An arginine at the centre of a lysine-arginine-arginine loop marked the binding site on the target, an SprT-like domain-containing protein from Actinomycetes.

Target sequence: MKREEARVLARSLMDAAGLADWRFRFDHAKRRAGACTHSTRTISLSGPLTDLYDATTIRGVILHEIAHALVGPAHGHDAAWKRAARALGAPDSARLSSSLPAPDAPWVGTCPRCGAKRRLYRAPRRVSSCGMCSRAFDPALILTWEHRGKAASPGRVYERELAALRR

The starting design was a helical minibinder of 82 residues: NDDEDEDEEDEETEEMINSAKQLLWLLKQQGGKFAKAYRDLKKVERRLEENVDRMMYGGPPKAPLMSKKKVEEDNDEIMKLL

Backbone model:
Amino acid sequence: MKREEARVLARSLMDAAGLADWRFRFDHAKRRAGACTHSTRTISLSGPLTDLYDATTIRGVILHEIAHALVGPAHGHDAAWKRAARALGAPDSARLSSSLPAPDAPWVGTCPRCGAKRRLYRAPRRVSSCGMCSRAFDPALILTWEHRGKAASPGRVYERELAALRR
Amino acid sequence: NDDEDEDEEDEETEEMINSAKQLLWLLKQQGGKFAKAYRDLKKVERRLEENVDRMMYGGPPKAPLMSKKKVEEDNDEIMKLL
Repeated sequence: MKREEARVLARSLMDAAGLADWRFRFDHAKRRAGACTHSTRTISLSGPLTDLYDATTIRGVILHEIAHALVGPAHGHDAAWKRAARALGAPDSARLSSSLPAPDAPWVGTCPRCGAKRRLYRAPRRVSSCGMCSRAFDPALILTWEHRGKAASPGRVYERELAALRR
Repeated sequence: NDDEDEDEEDEETEEMINSAKQLLWLLKQQGGKFAKAYRDLKKVERRLEENVDRMMYGGPPKAPLMSKKKVEEDNDEIMKLL
């Protein structure tokens, strides 16, 4: 979505929600789609992720942050927040879909079971398993890594850890 | 603040979650010998996941219950036992 279109949409939704005295801005986050900062009364969107997402997704992110603004800083993604998000017509999930586009990253880990991707700018320092298939660590779901599209080892320390976990 | 790039903090937080999940698995393989350590680490892991959820959509993070350095050190010590 074009950033100026997202700004207009955010201002319209914030005004309609009673947040006329709240500020809107873009930030440089590449993983966090939006933020609600109560101390500065500011809602922000990721510029990079806004460039990648469609208008439906960006609307959902804005309404998610508006829900945080309405319920106050004492609430996470609890029942009060979920009720506010539903009333706004926002997704009541704490997380965005893993199928959404992400900025390029040199390291890509892939689940051997479901194919889910994990993207890193630095080499992974710990062996990790697919969070989509299991919330708990599972050696059968250990991610396989590529660097710039080629199969690559994250390094000697990682390989030693991987060997120990497979014993 | 022209560099509101929180991607290094996001990757660091994700690494902490992965370290905590791996350590929870390692402690569980010890047959309950470290039951208190398991319960304490589970709280840390839950807090870290809550903070990632806040970071992915916004909202204020809660203070971590354990430092990244401490989680990594505990994981390294347990790995030596394997």

All structures were computed, and every verdict on binding was a prediction drawn from a modelled interface rather than a measurement. Each swap changed the binder and was judged against the parent sequence, the best design up to that step.

## Step 1: Glu4Ser

Glu4Ser left predicted binding about the same and was not kept. Neither side chain, near the start of helix 1, made lasting contact with the target.

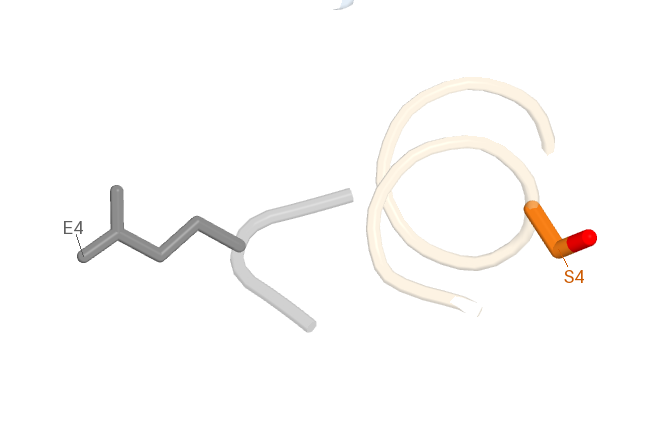
Glu4Ser, with the old binder laid onto the new pose, the old side chain gray and the new orange; target residues, otherwise blue, are too distant to appear. In every panel, a dashed line is a polar contact in that particular model; the text goes by what most predictions agree on, which may be fewer bonds.

## Step 2: Gln22Lys

Gln22Lys was predicted to improve binding and entered the parent sequence. Both helix 1 residues lay against target Phe137, Glu161 and Leu165. Lysine traded hydrogen bonds to the target's Val127 backbone and Glu161 for a salt bridge with Glu161, suggesting that this acidic spot rewarded a positive charge.

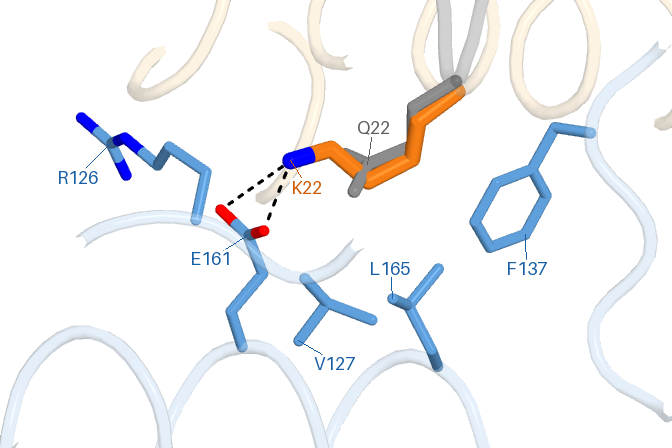
Gln22Lys among target Val127, Phe137, Glu161 and Leu165.

## Step 3: Glu11Ile

With Glu11Ile, the design was less likely to bind, by the model. In helix 1, glutamate had formed salt bridges with target Arg31 and Arg122 and hydrogen bonds to the backbone of Tyr121 and Arg122. Isoleucine, incapable of either, merely rested against Arg31.

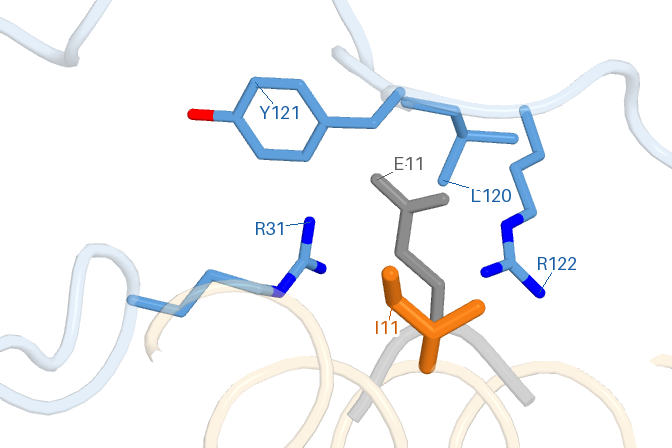
Glu11Ile beside target Arg31, Leu120, Tyr121 and Arg122.

## Step 4: Glu14Tyr

Glu14Tyr, a turn further along, was predicted to impair binding. Tyrosine leaned on target Arg118, whereas glutamate had paired with both Arg31 and Arg118. Aromatic packing apparently could not repay the lost salt bridges.

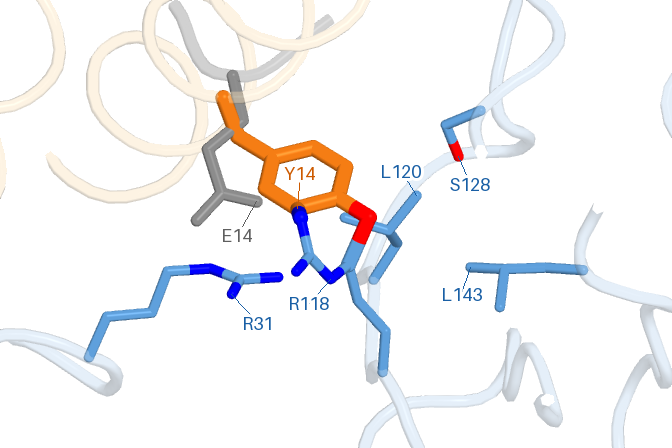
Glu14Tyr near target Arg31, Arg118 and Leu120.

## Step 5: Lys22Met

By the model, Lys22Met made binding less likely. Methionine preserved the packing against target Phe137, Glu161 and Leu165 but gave up the salt bridge. Since both neutral residues tried here trailed lysine, charge was probably its advantage.

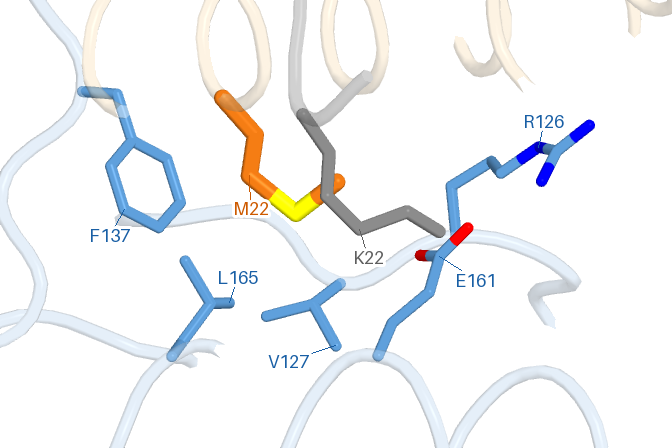
Lys22Met among target Phe137, Glu161 and Leu165.

## Step 6: Glu11Asp

The swap Glu11Asp impaired predicted binding. Aspartate still paired with target Arg31 and touched Leu120, but lost the links to Tyr121 and Arg122. It carries glutamate's charge on a chain one carbon shorter, so the position seemed to need reach as well as acidity.

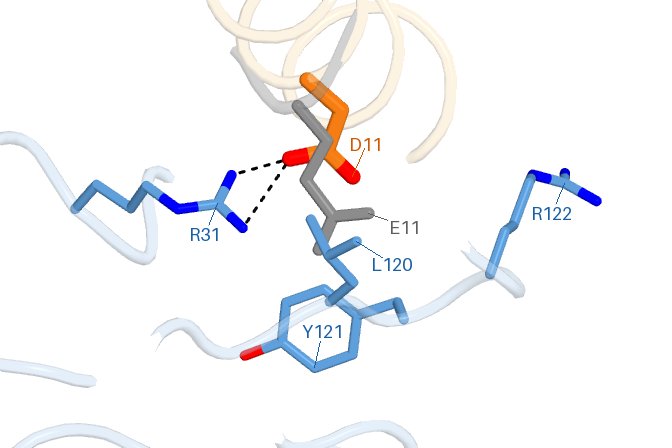
Glu11Asp beside target Arg31, Leu120, Tyr121 and Arg122.

## Step 7: Trp25Tyr

Trp25Tyr, in helix 1, gave a design less likely to bind, by the model. Both rings lay against target Phe137 and Pro139, so the local contacts did not explain the result. The smaller ring may have covered this nonpolar patch less fully.

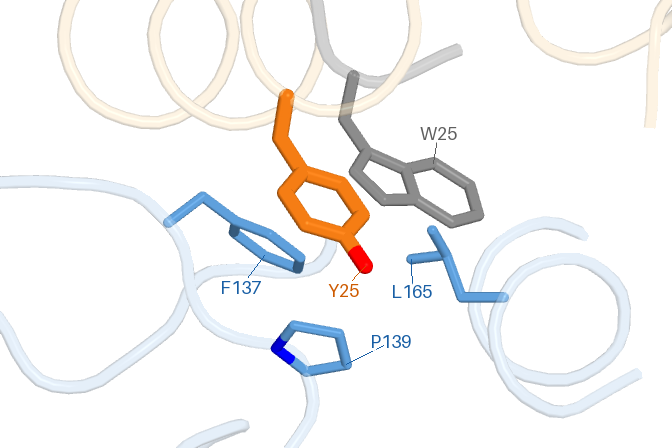
Trp25Tyr with target Phe137, Pro139 and Leu165.

## Step 8: Leu26Trp

Leu26Trp was predicted to impair binding severely. Leucine had only grazed target Leu165, and tryptophan found no stable partner. Further back along helix 1, binder Glu11 and Glu12 lost bonds to target Arg122, so the bulky ring may have disturbed how the helix sat.

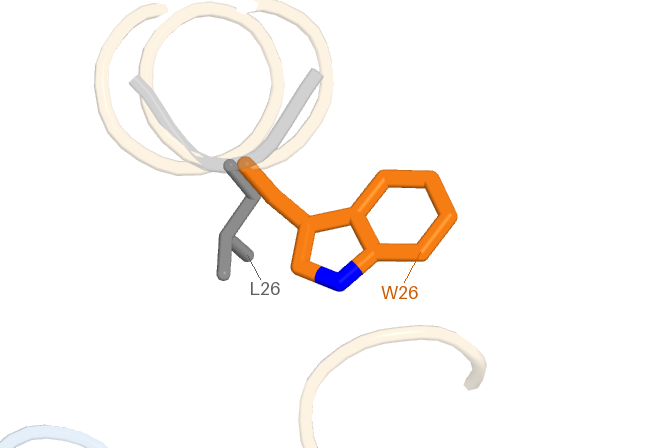
Leu26Trp, with the old binder laid onto the new pose and no target residue near enough to draw.

## Step 9: Glu72Gln

After Glu72Gln, the model found binding less likely. This helix 3 glutamate had formed salt bridges with target Arg125 and Arg126, while glutamine just brushed Arg126. The two side chains are similar in size, which pointed to the missing charge.

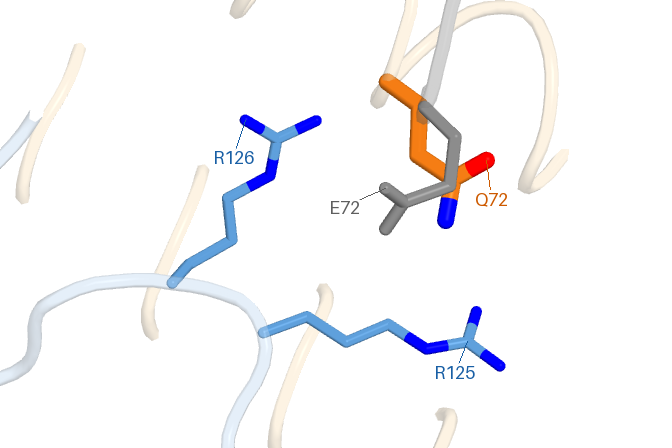
Glu72Gln facing target Arg125 and Arg126.

## Step 10: Gly59Leu

Gly59Leu improved predicted binding and was carried forward. The glycine, in a binder loop, had made no lasting contact, whereas leucine lightly touched target His77. So small a contact hardly explained the gain; leucine may also have restricted the loop's flexibility.

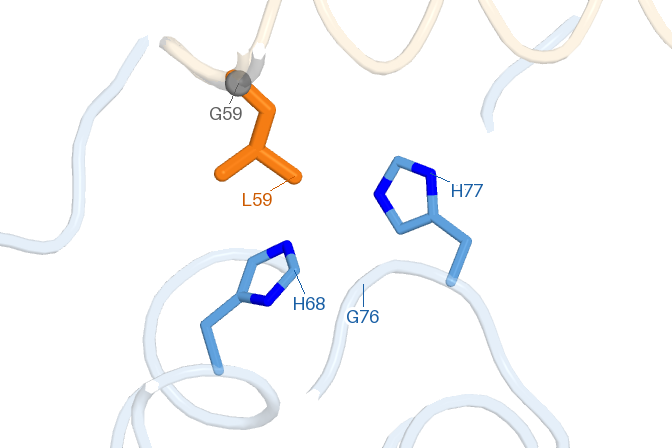
Gly59Leu near target His68, Gly76 and His77, with the old binder laid onto the new pose.

## Step 11: Asp10Met

Asp10Met made the design more likely to bind, by the model, and joined the parent sequence. The helix 1 aspartate had scarcely reached target Arg31, but methionine packed against both Arg31 and Arg32. Arginine has a hydrocarbon stem that a flexible nonpolar chain can cover. New salt bridges from binder Glu8, Glu15 and Asp53 may also have contributed.

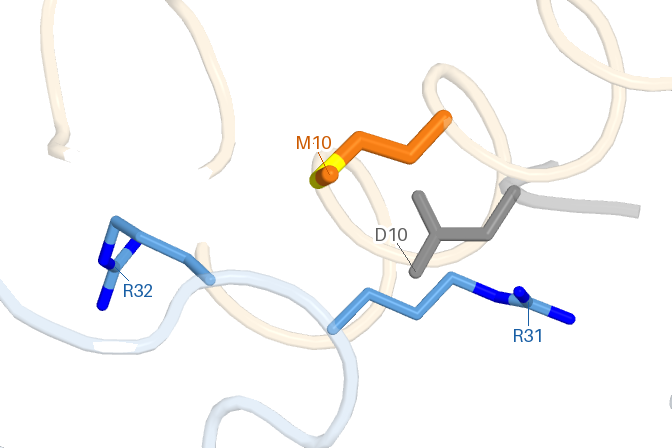
Asp10Met alongside target Arg31 and Arg32.

## Step 12: Leu82Ala

Predicted binding hardly changed with Leu82Ala, and the parent sequence stood. The binder's last residue kept its contact with target Ala164 but lost Leu165. Binder Lys22 and Leu26 now met that leucine, perhaps compensating.

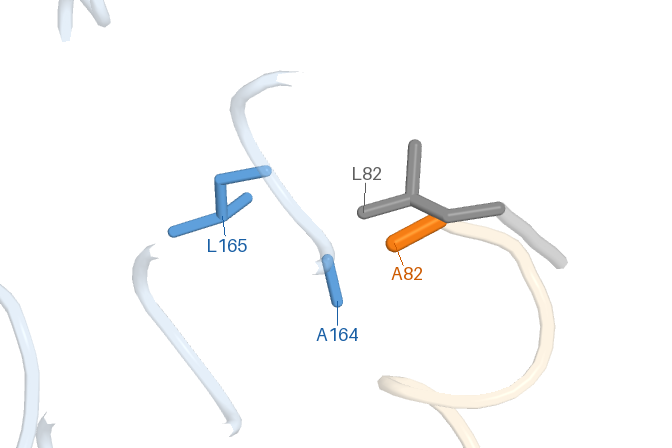
Leu82Ala next to target Ala164 and Leu165.

## Step 13: Glu8Gln

Glu8Gln was about as likely to bind as the parent sequence, by the model, and was not adopted. A salt bridge from helix 1 to target Arg122 became a hydrogen bond with packing, apparently an even exchange.

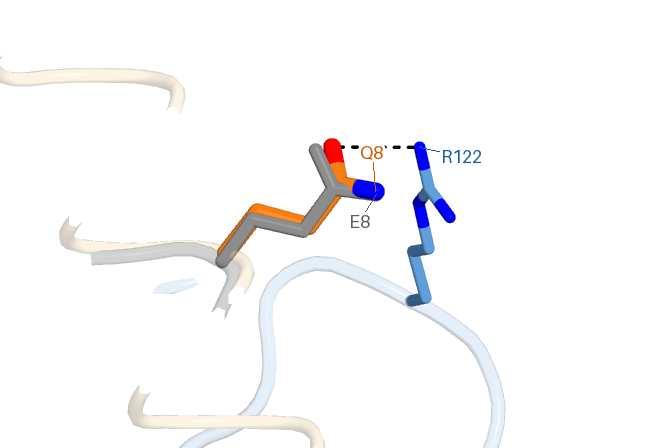
Glu8Gln with target Arg122.

## Step 14: Tyr57Asn

Tyr57Asn was predicted to impair binding. From helix 2, tyrosine had nestled among target Val61, His64, Ala94 and Leu96; asparagine touched only His64 and His77. Binder Met56 also lost its backbone hydrogen bond with target Ala33. A small polar amide probably filled this largely nonpolar site poorly.

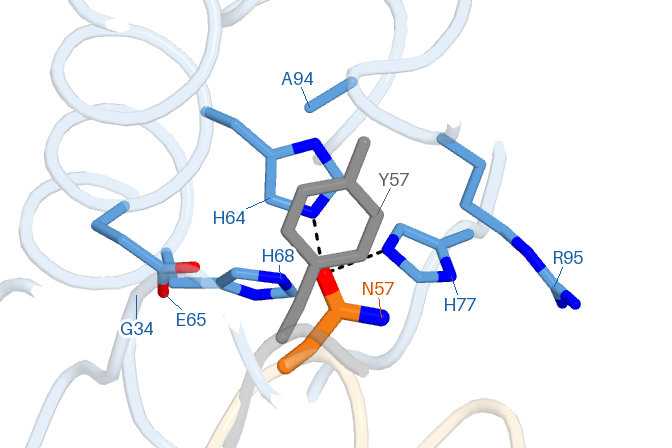
Tyr57Asn among target His64, His68, His77 and Ala94.

## Step 15: Asp3Trp

Asp3Trp had little effect on predicted binding and was set aside. At the tip of helix 1, aspartate had bonded with target His28 and Arg32 while sitting near the like charge of Asp27. Tryptophan instead lay against target Lys30, Arg31 and Tyr121, and the gains and losses seemed to cancel.

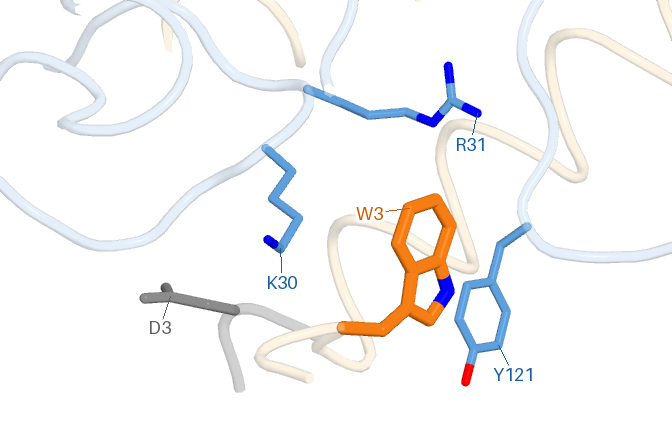
Asp3Trp by target Lys30, Arg31 and Tyr121, with the old binder laid onto the new pose.

## Step 16: Asn75Trp

With Asn75Trp, binding became far less likely, by the model. The helix 3 position kept a hydrogen bond to target Glu161, while its packing moved from Arg126 to Glu161 and Leu165. Elsewhere, binder Glu11 lost its hydrogen bond to the backbone of target Arg122, and binder Glu15 its salt bridge with target Arg118. Accommodating the large ring may have shifted the whole binder.

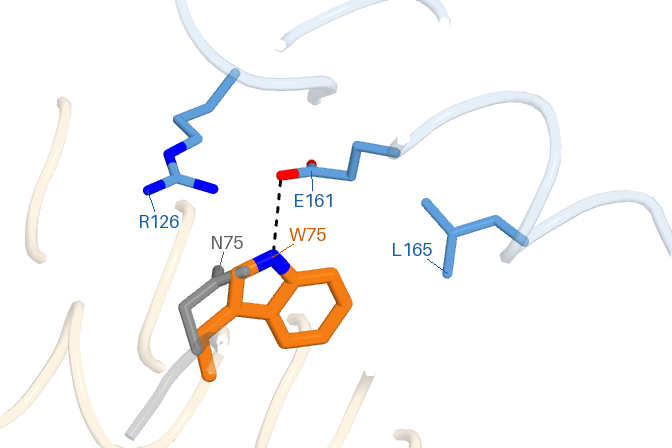
Asn75Trp near target Arg126, Glu161 and Leu165.

## The resulting design

The best design combined Gln22Lys, Gly59Leu and Asp10Met. By the model, it was far more likely to bind than the start, and its interface was predicted with confidence.

Final sequence: NDDEDEDEEMEETEEMINSAKKLLWLLKQQGGKFAKAYRDLKKVERRLEENVDRMMYGLPPKAPLMSKKKVEEDNDEIMKLL

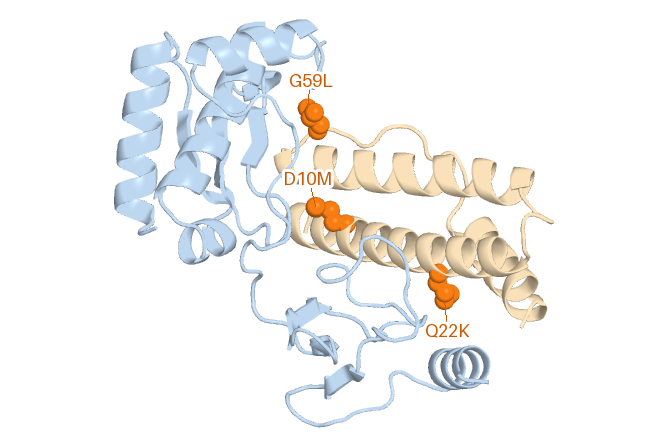
The final complex, with the target pale blue, the binder pale orange and the side chains that differ from the start as orange spheres.

The predictions favored a binder that met this target's arginines with well-placed acids: Glu11, long enough to reach both target Arg31 and the Tyr121-Arg122 backbone; Glu14, also facing Arg31; and Glu72, facing target Arg125 and Arg126. Opposite target Glu161 the preference reversed, to lysine at binder position 22.

For packing, they favored binder Trp25 on target Phe137 and Pro139, binder Tyr57 beside target His64 and Leu96, methionine at binder position 10 and leucine at 59. Binder positions 3, 4, 8 and 82 tolerated the swaps tried. The changes to avoid, by the model, were removing the charge at binder positions 11, 14, 22 or 72, shrinking the side chain at 11, 25 or 57 and, above all, placing tryptophan at 26 or 75.